# A minibinder against a Bacteroidota MORN repeat variant

The starting design is a 74-residue helical minibinder that lays its third helix across a MORN repeat variant from Bacteroidota.

Target: MESFLLKGENGYIKVELEQVFDFPNGTSHWGGYDVKTNIEIKSGNFKVNSSFYTSTGEIYLFYNSLKEKNNLLSGQVFYKNHEENTLITLTYDDLGHIVVEGTFSEENQFSNNLDFEFHTDQSYIKYTIKELETIVNKYGGMTGIKDK

Starting design: MDEADKLLREFFRELRRINRGDKGEEHLEEAERRMEEAREEALREAGDEYKHLVEYIYELAMDYYDILKDRLRQ

Structure prediction before any mutation:
Amino acid sequence: MESFLLKGENGYIKVELEQVFDFPNGTSHWGGYDVKTNIEIKSGNFKVNSSFYTSTGEIYLFYNSLKEKNNLLSGQVFYKNHEENTLITLTYDDLGHIVVEGTFSEENQFSNNLDFEFHTDQSYIKYTIKELETIVNKYGGMTGIKDK
Amino acid sequence: MDEADKLLREFFRELRRINRGDKGEEHLEEAERRMEEAREEALREAGDEYKHLVEYIYELAMDYYDILKDRLRQ
Repeated sequence: MESFLLKGENGYIKVELEQVFDFPNGTSHWGGYDVKTNIEIKSGNFKVNSSFYTSTGEIYLFYNSLKEKNNLLSGQVFYKNHEENTLITLTYDDLGHIVVEGTFSEENQFSNNLDFEFHTDQSYIKYTIKELETIVNKYGGMTGIKDK
Repeated sequence: MDEADKLLREFFRELRRINRGDKGEEHLEEAERRMEEAREEALREAGDEYKHLVEYIYELAMDYYDILKDRLRQ
């Protein structure tokens, strides 16, 4: 089961690909393959243990942006899934610190929502990039791996 | 879909220029026009089964562009 971890000193986001649908022949409308995830978020004293839907195409776009900005040690990285209930932004500062912030909303009848923030740096992020690279190597980009 | 990948790279190149201030804030509308032109070119070259991915990549790029634009104006 593939996963990636955005880890910092006082929080984390862990995303596991619980199920990748119709791989390799049935690609997602949102790029790559449809995915159901398990997600854990810890920020301060708040925890989420839930799920959301994404695509490996959305993960691919996130990987490319994060890799580029981490190489530059500057800028901002943005992730949003197609249902718009998971939003993650990483912002690099002048000292090489990274602020991870965003929102997670439940996909049910309740209006529960977490706005989260935690801090990290490039020494943690390099492992996240390796985990994302493993996912992208297996599932490809926006058109998947079909027909090579 | 090679053209969708090309569009993605062109969008990030323009966003990088804006983020570095290479063109300054007064050139934001020019950057938007260039990104729209890249979108239109990618749509013409993408196969019909991939045109929706070009649109989705453009939507995501514009969300990111809006964030960068707000940062430059503060």

Nothing here is measured in a laboratory: structures and outcomes alike are computed predictions.

At one end of helix 3, binder H52, L53, Y56 and I57 meet a patch formed by target H29, W30, E58, H82 and M142. Further along, binder L60, D63, Y64 and I67 follow the target strand bearing Q76, F78 and K80. Helix 1 adds a salt bridge from R16 to target E68. Each candidate is compared with the current lead, initially this design.

## Y56F+R71K

For the Y56F+R71K variant, predicted affinity declines sharply. Binder Y56 rests against target W30 and H82 and hydrogen-bonds to E58; phenylalanine keeps the ring but lacks the hydroxyl. Binder R71 only grazes the target, so the hydroxyl is the likelier loss, though no reliable pose emerges to confirm it.

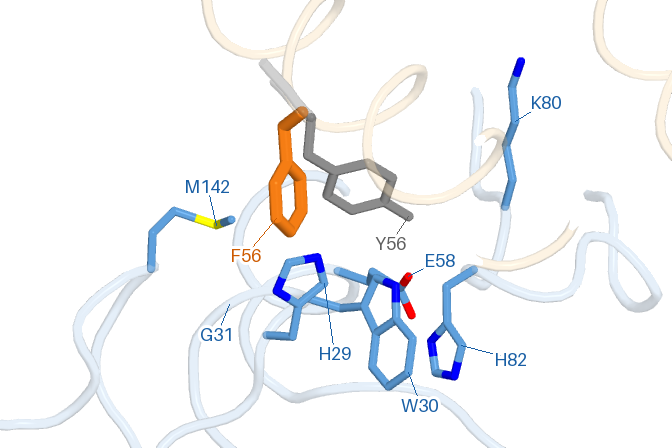
Y56F near target W30, E58 and H82, with the old side chain gray, the new one orange and target residues blue. Each close-up shows one of several predicted models, with close polar atoms joined by dashes; the text follows the consensus of the predictions, so the two can differ.

## L8W+L53Q+Y64N

Here is what L8W+L53Q+Y64N does to this binder: it greatly lowers modelled affinity. Binder L53 covers target W30 and M142, Y64 bonds to the backbone of target Q76, and L8 has no lasting partner. A polar glutamine plausibly suits the greasy patch poorly, but the candidate cannot be placed with confidence, and any of the edits may contribute.

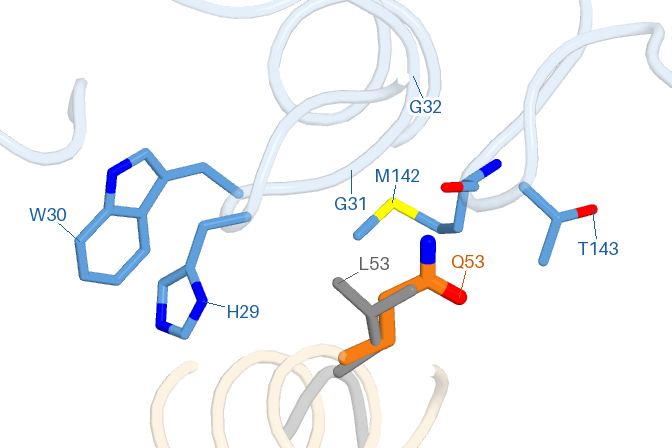
L53Q, overlaid on the earlier pose, beside target W30 and M142.

## R16K+Y56H+L60D

For R16K+Y56H+L60D, predicted binding is much lower. Lysine preserves the charge that binder R16 offers target E68. Histidine, however, shortens the reach toward target E58, and aspartate replaces a leucine lying against target K80. These helix 3 edits look more disruptive, although the binding geometry is unresolved.

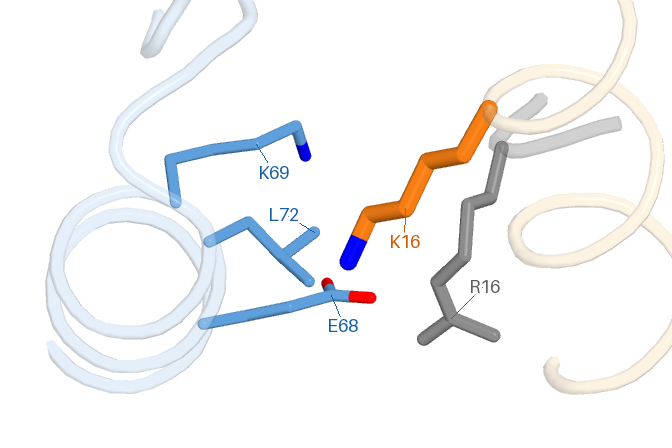
R16K, overlaid on the earlier pose, near target E68 and K69.

## L60E

The next candidate, L60E, is predicted to be a far looser binder than the current lead. Glutamate might seem a natural partner for target K80, yet no convincing complex forms. Lysine has a long hydrocarbon stem, and binder L60 probably supplies nonpolar packing that a carboxylate cannot replace.

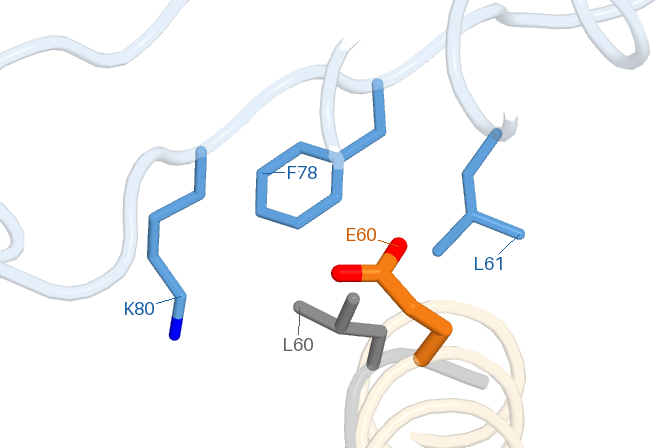
L60E, overlaid on the earlier pose, among target L61, F78 and K80.

## H52A+Y56Q

Relative to the current lead, H52A+Y56Q greatly weakens the computed association. Alanine removes the binder histidine that touches target H29 and bonds to its backbone, while glutamine removes the ring beside target W30 and H82. The pose is uncertain, but together the edits probably strip this end of helix 3 of its grip.

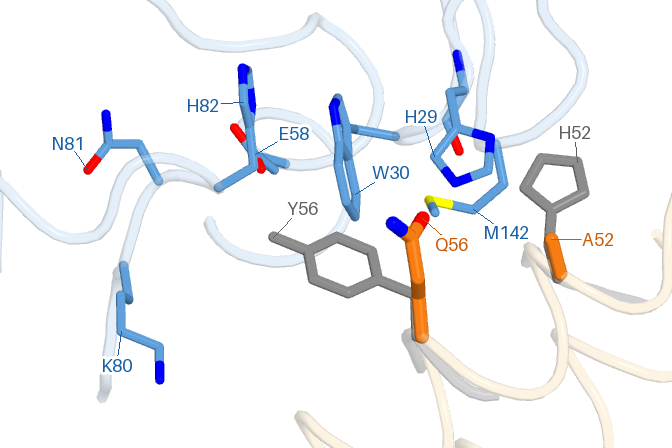
H52A+Y56Q, overlaid on the earlier pose, near target H29, W30 and H82.

## Y50R+R71E

Modelling suggests that, upon Y50R+R71E, the binder loses affinity. Both positions are peripheral: binder Y50, in a loop, leans on target T143, and R71 brushes target Q76 and T91. Both edits alter charge, but with no dependable pose, the contacts do not explain the decline.

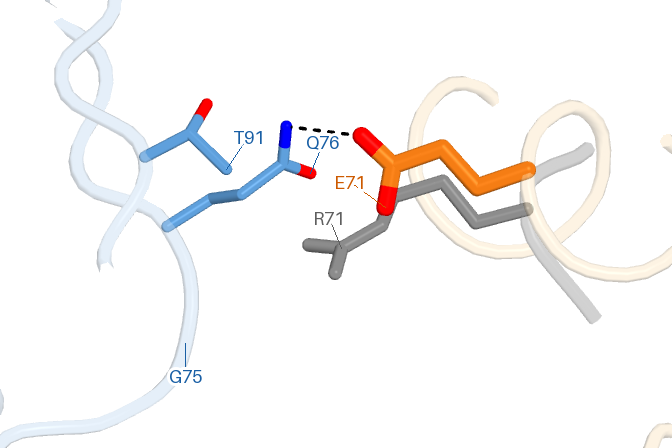
R71E near target G75, Q76 and T91.

## Y56E+I67K

For the Y56E+I67K variant, expected affinity falls steeply. In the current lead's geometry, the edits would put an acid beside target E58 and a charge where binder I67 meets target F78. Both look unfavorable, though the candidate's own placement is unsettled.

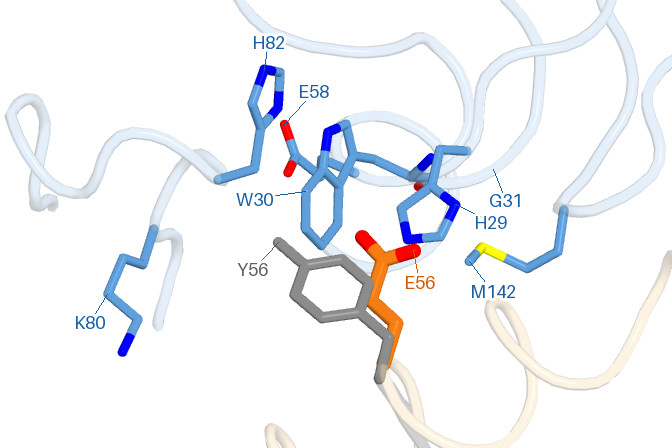
Y56E, overlaid on the earlier pose, facing target W30, E58 and H82.

## L53F+I67S+R71L

The effect of L53F+I67S+R71L is to lower predicted affinity substantially. Phenylalanine may be too bulky for the leucine's place against target W30 and M142, while serine offers target F78 little nonpolar surface. No trustworthy pose results, and neither effect can be separated from R71L.

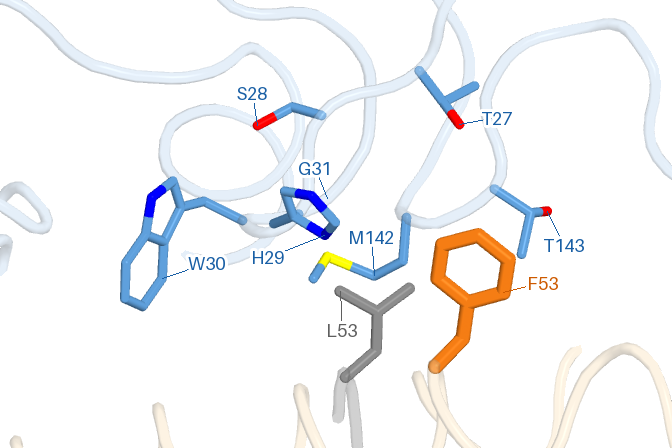
L53F beside target H29, W30 and M142.

## H52Q+L60V

For H52Q+L60V, computed binding is far lower. Glutamine can still hydrogen-bond but presents no ring to target H29; valine stays nonpolar but has less reach toward target K80 and favors helices less than leucine. Shape may therefore matter alongside polarity, although no clear binding mode is found.

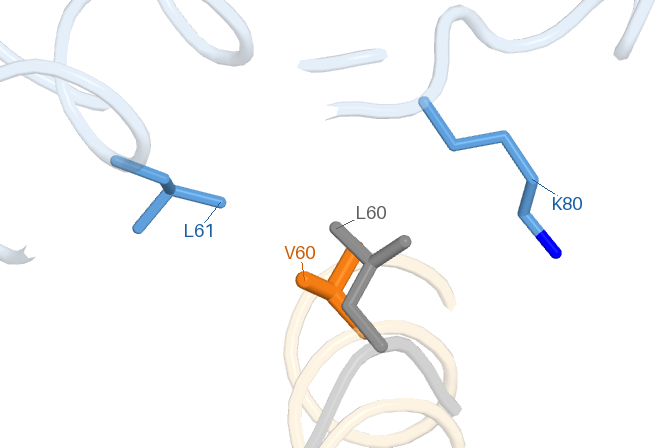
L60V, overlaid on the earlier pose, near target L61 and K80.

## R20D

With R20D, the candidate is predicted to be a much tighter binder than the current lead. Binder R20, on helix 1, has no stable partner, whereas aspartate forms a salt bridge with target K69. That pairing apparently outweighs the nearby negative charge of target E68. Elsewhere, binder D5 gains a hydrogen bond to the backbone of target M142, and binder Y64 loses its bond to target Q76. R20D is carried forward.

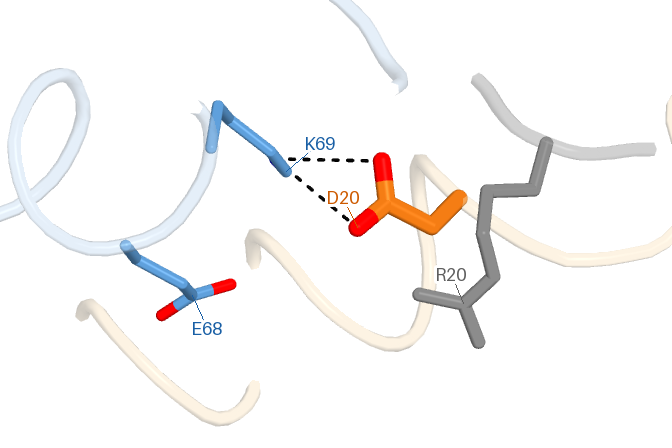
R20D near target E68 and K69, with the old binder overlaid on the new pose.

## D5V+R16V

Against the new lead, D5V+R16V markedly weakens the predicted association. Binder V5 and V16 touch target Y60 and K69 respectively, but forfeit the hydrogen bond to target M142 and the salt bridge to E68. Binder D20 also parts from target K69, and binder F12 from target L61. The new packing seems a poor exchange for these losses along helix 1.

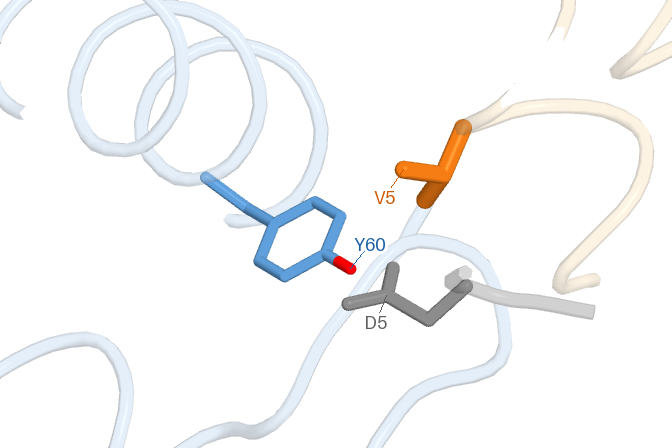
D5V beside target Y60, with the old binder overlaid on the new pose.

## D2S+R9L

Modelling suggests that the binder gains affinity upon D2S+R9L. Where binder D2 is unengaged, serine hydrogen-bonds to target T143 and sits against D147, an awkward neighbor for an acid. On helix 1, leucine settles onto target Y60 and N64, which arginine only skims. Either edit could account for the gain, which comes even as binder R16 leaves target E68 for Q76 and F78. Both are kept.

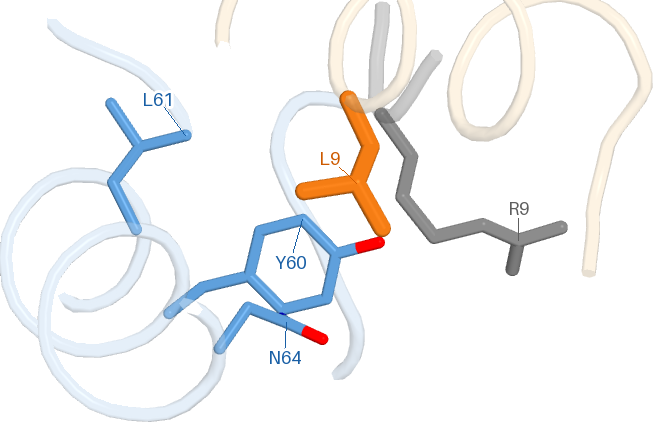
R9L against target Y60, L61 and N64.

## D20E+L53T+L68H

For the D20E+L53T+L68H variant, modelled affinity drops heavily. Binder E20 retains the salt bridge to target K69, which points suspicion at the other edits. The smaller T53 still meets target M142 but no longer W30, and H68 gives up the leucine's contact with target F78. Eroded hydrophobic packing along helix 3 is the likely cause.

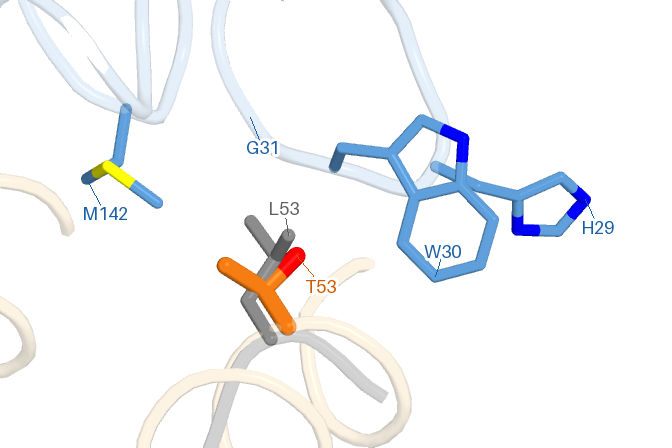
L53T near target W30 and M142.

## Y50I+Y56F+Y64R

Here is what Y50I+Y56F+Y64R does: it sharply lowers predicted affinity. In the current lead, each tyrosine both packs and hydrogen-bonds: Y50 bonds to target D147, Y56 to target E58 and the H82 backbone, and Y64 to the target K80 backbone. The candidate finds no credible pose. Y56F is again suspect, but is not isolated.

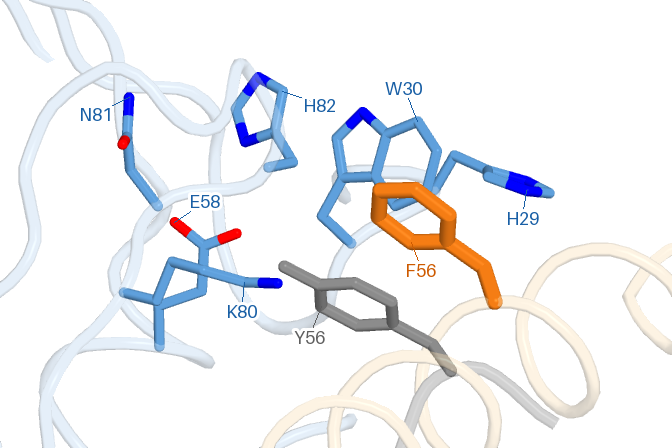
Y56F, overlaid on the earlier pose, among target W30, E58 and H82.

## R16E+D22I+Y64Q

For R16E+D22I+Y64Q, predicted binding is higher. Binder R16 now lies close to the like charge of target K69; glutamate turns this into a salt bridge and hydrogen-bonds to target S65. Binder R13 meanwhile pairs with target E68. Binder Q64 gives up the tyrosine's contacts with target K80 but stays against F78 and bonds to Q76, while loop position 22 remains unengaged. Better charge matching is a plausible explanation, though the edits share the credit. All pass into the current lead.

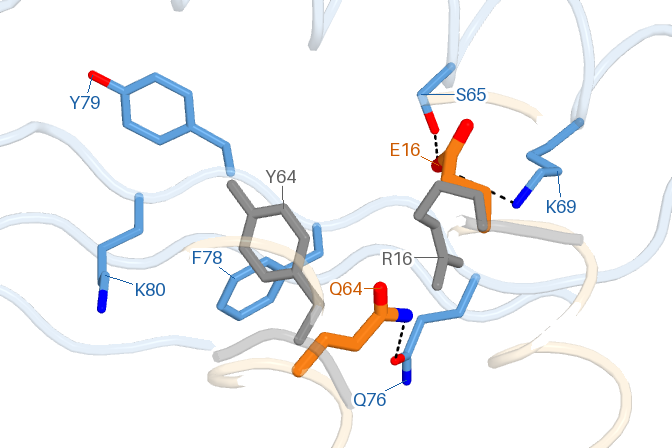
R16E+Y64Q with target S65, K69, Q76 and F78.

## I22V+Y50D

Upon I22V+Y50D, modelling suggests that the binder retains about the same affinity. Neither side chain at binder position 22 holds a target contact, and D50 only grazes target T143, where the tyrosine packs. Binder I57 regains target M142 as binder S2 and D20 shed some contacts. The ring at position 50 appears dispensable here, but the current lead stays unchanged.

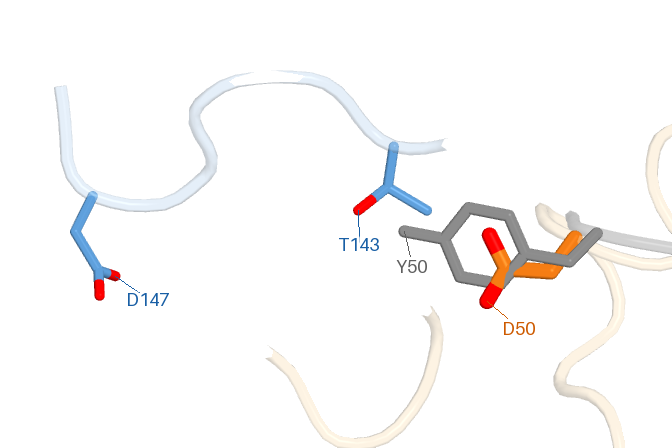
Y50D near target T143 and D147.

## D2S+R9L+R16E+R20D+D22I+Y64Q

The best design of the series combines these edits and is predicted to bind far better than the start, in a confidently modelled pose.

Final design: MSEADKLLLEFFRELERINDGIKGEEHLEEAERRMEEAREEALREAGDEYKHLVEYIYELAMDQYDILKDRLRQ

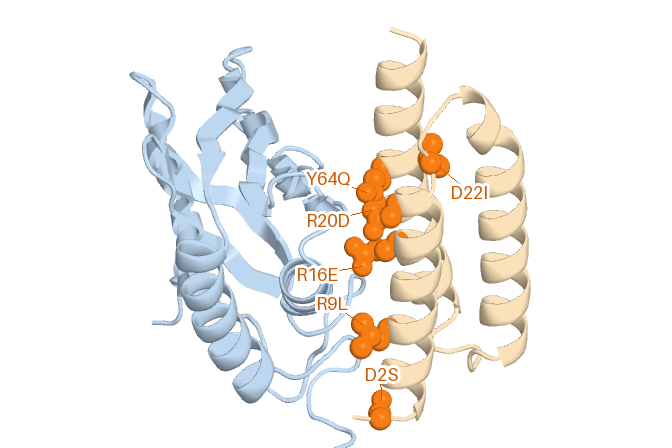
The final complex, with the target pale blue, the binder pale orange and side chains that differ from the start as orange spheres.

## What this target wants from a binder

The predictions favor a closely fitted helix 3: leucine at 53 for target W30 and M142, tyrosine at 56 for target W30, E58 and H82, leucine at 60 for target K80, and isoleucine at 67 for target F78. Around these, binder H52, D63 and Q64 supply polar links to target H29, K80 and Q76 respectively.

On helix 1, they favor acids at 16 and 20 facing target K69, with binder R13 answering target E68. Nearer the binder's N terminus, they favor a nonpolar residue at 9 against target Y60, and small hydrogen-bonding side chains at 2 and 5 for the target loop around T143.

The clearest thing to avoid is an acid at binder position 60. Replacing binder H52, L53, Y56 or I67, or putting valines at 5 and 16, also accompanies large predicted losses, although that evidence comes only from combined edits.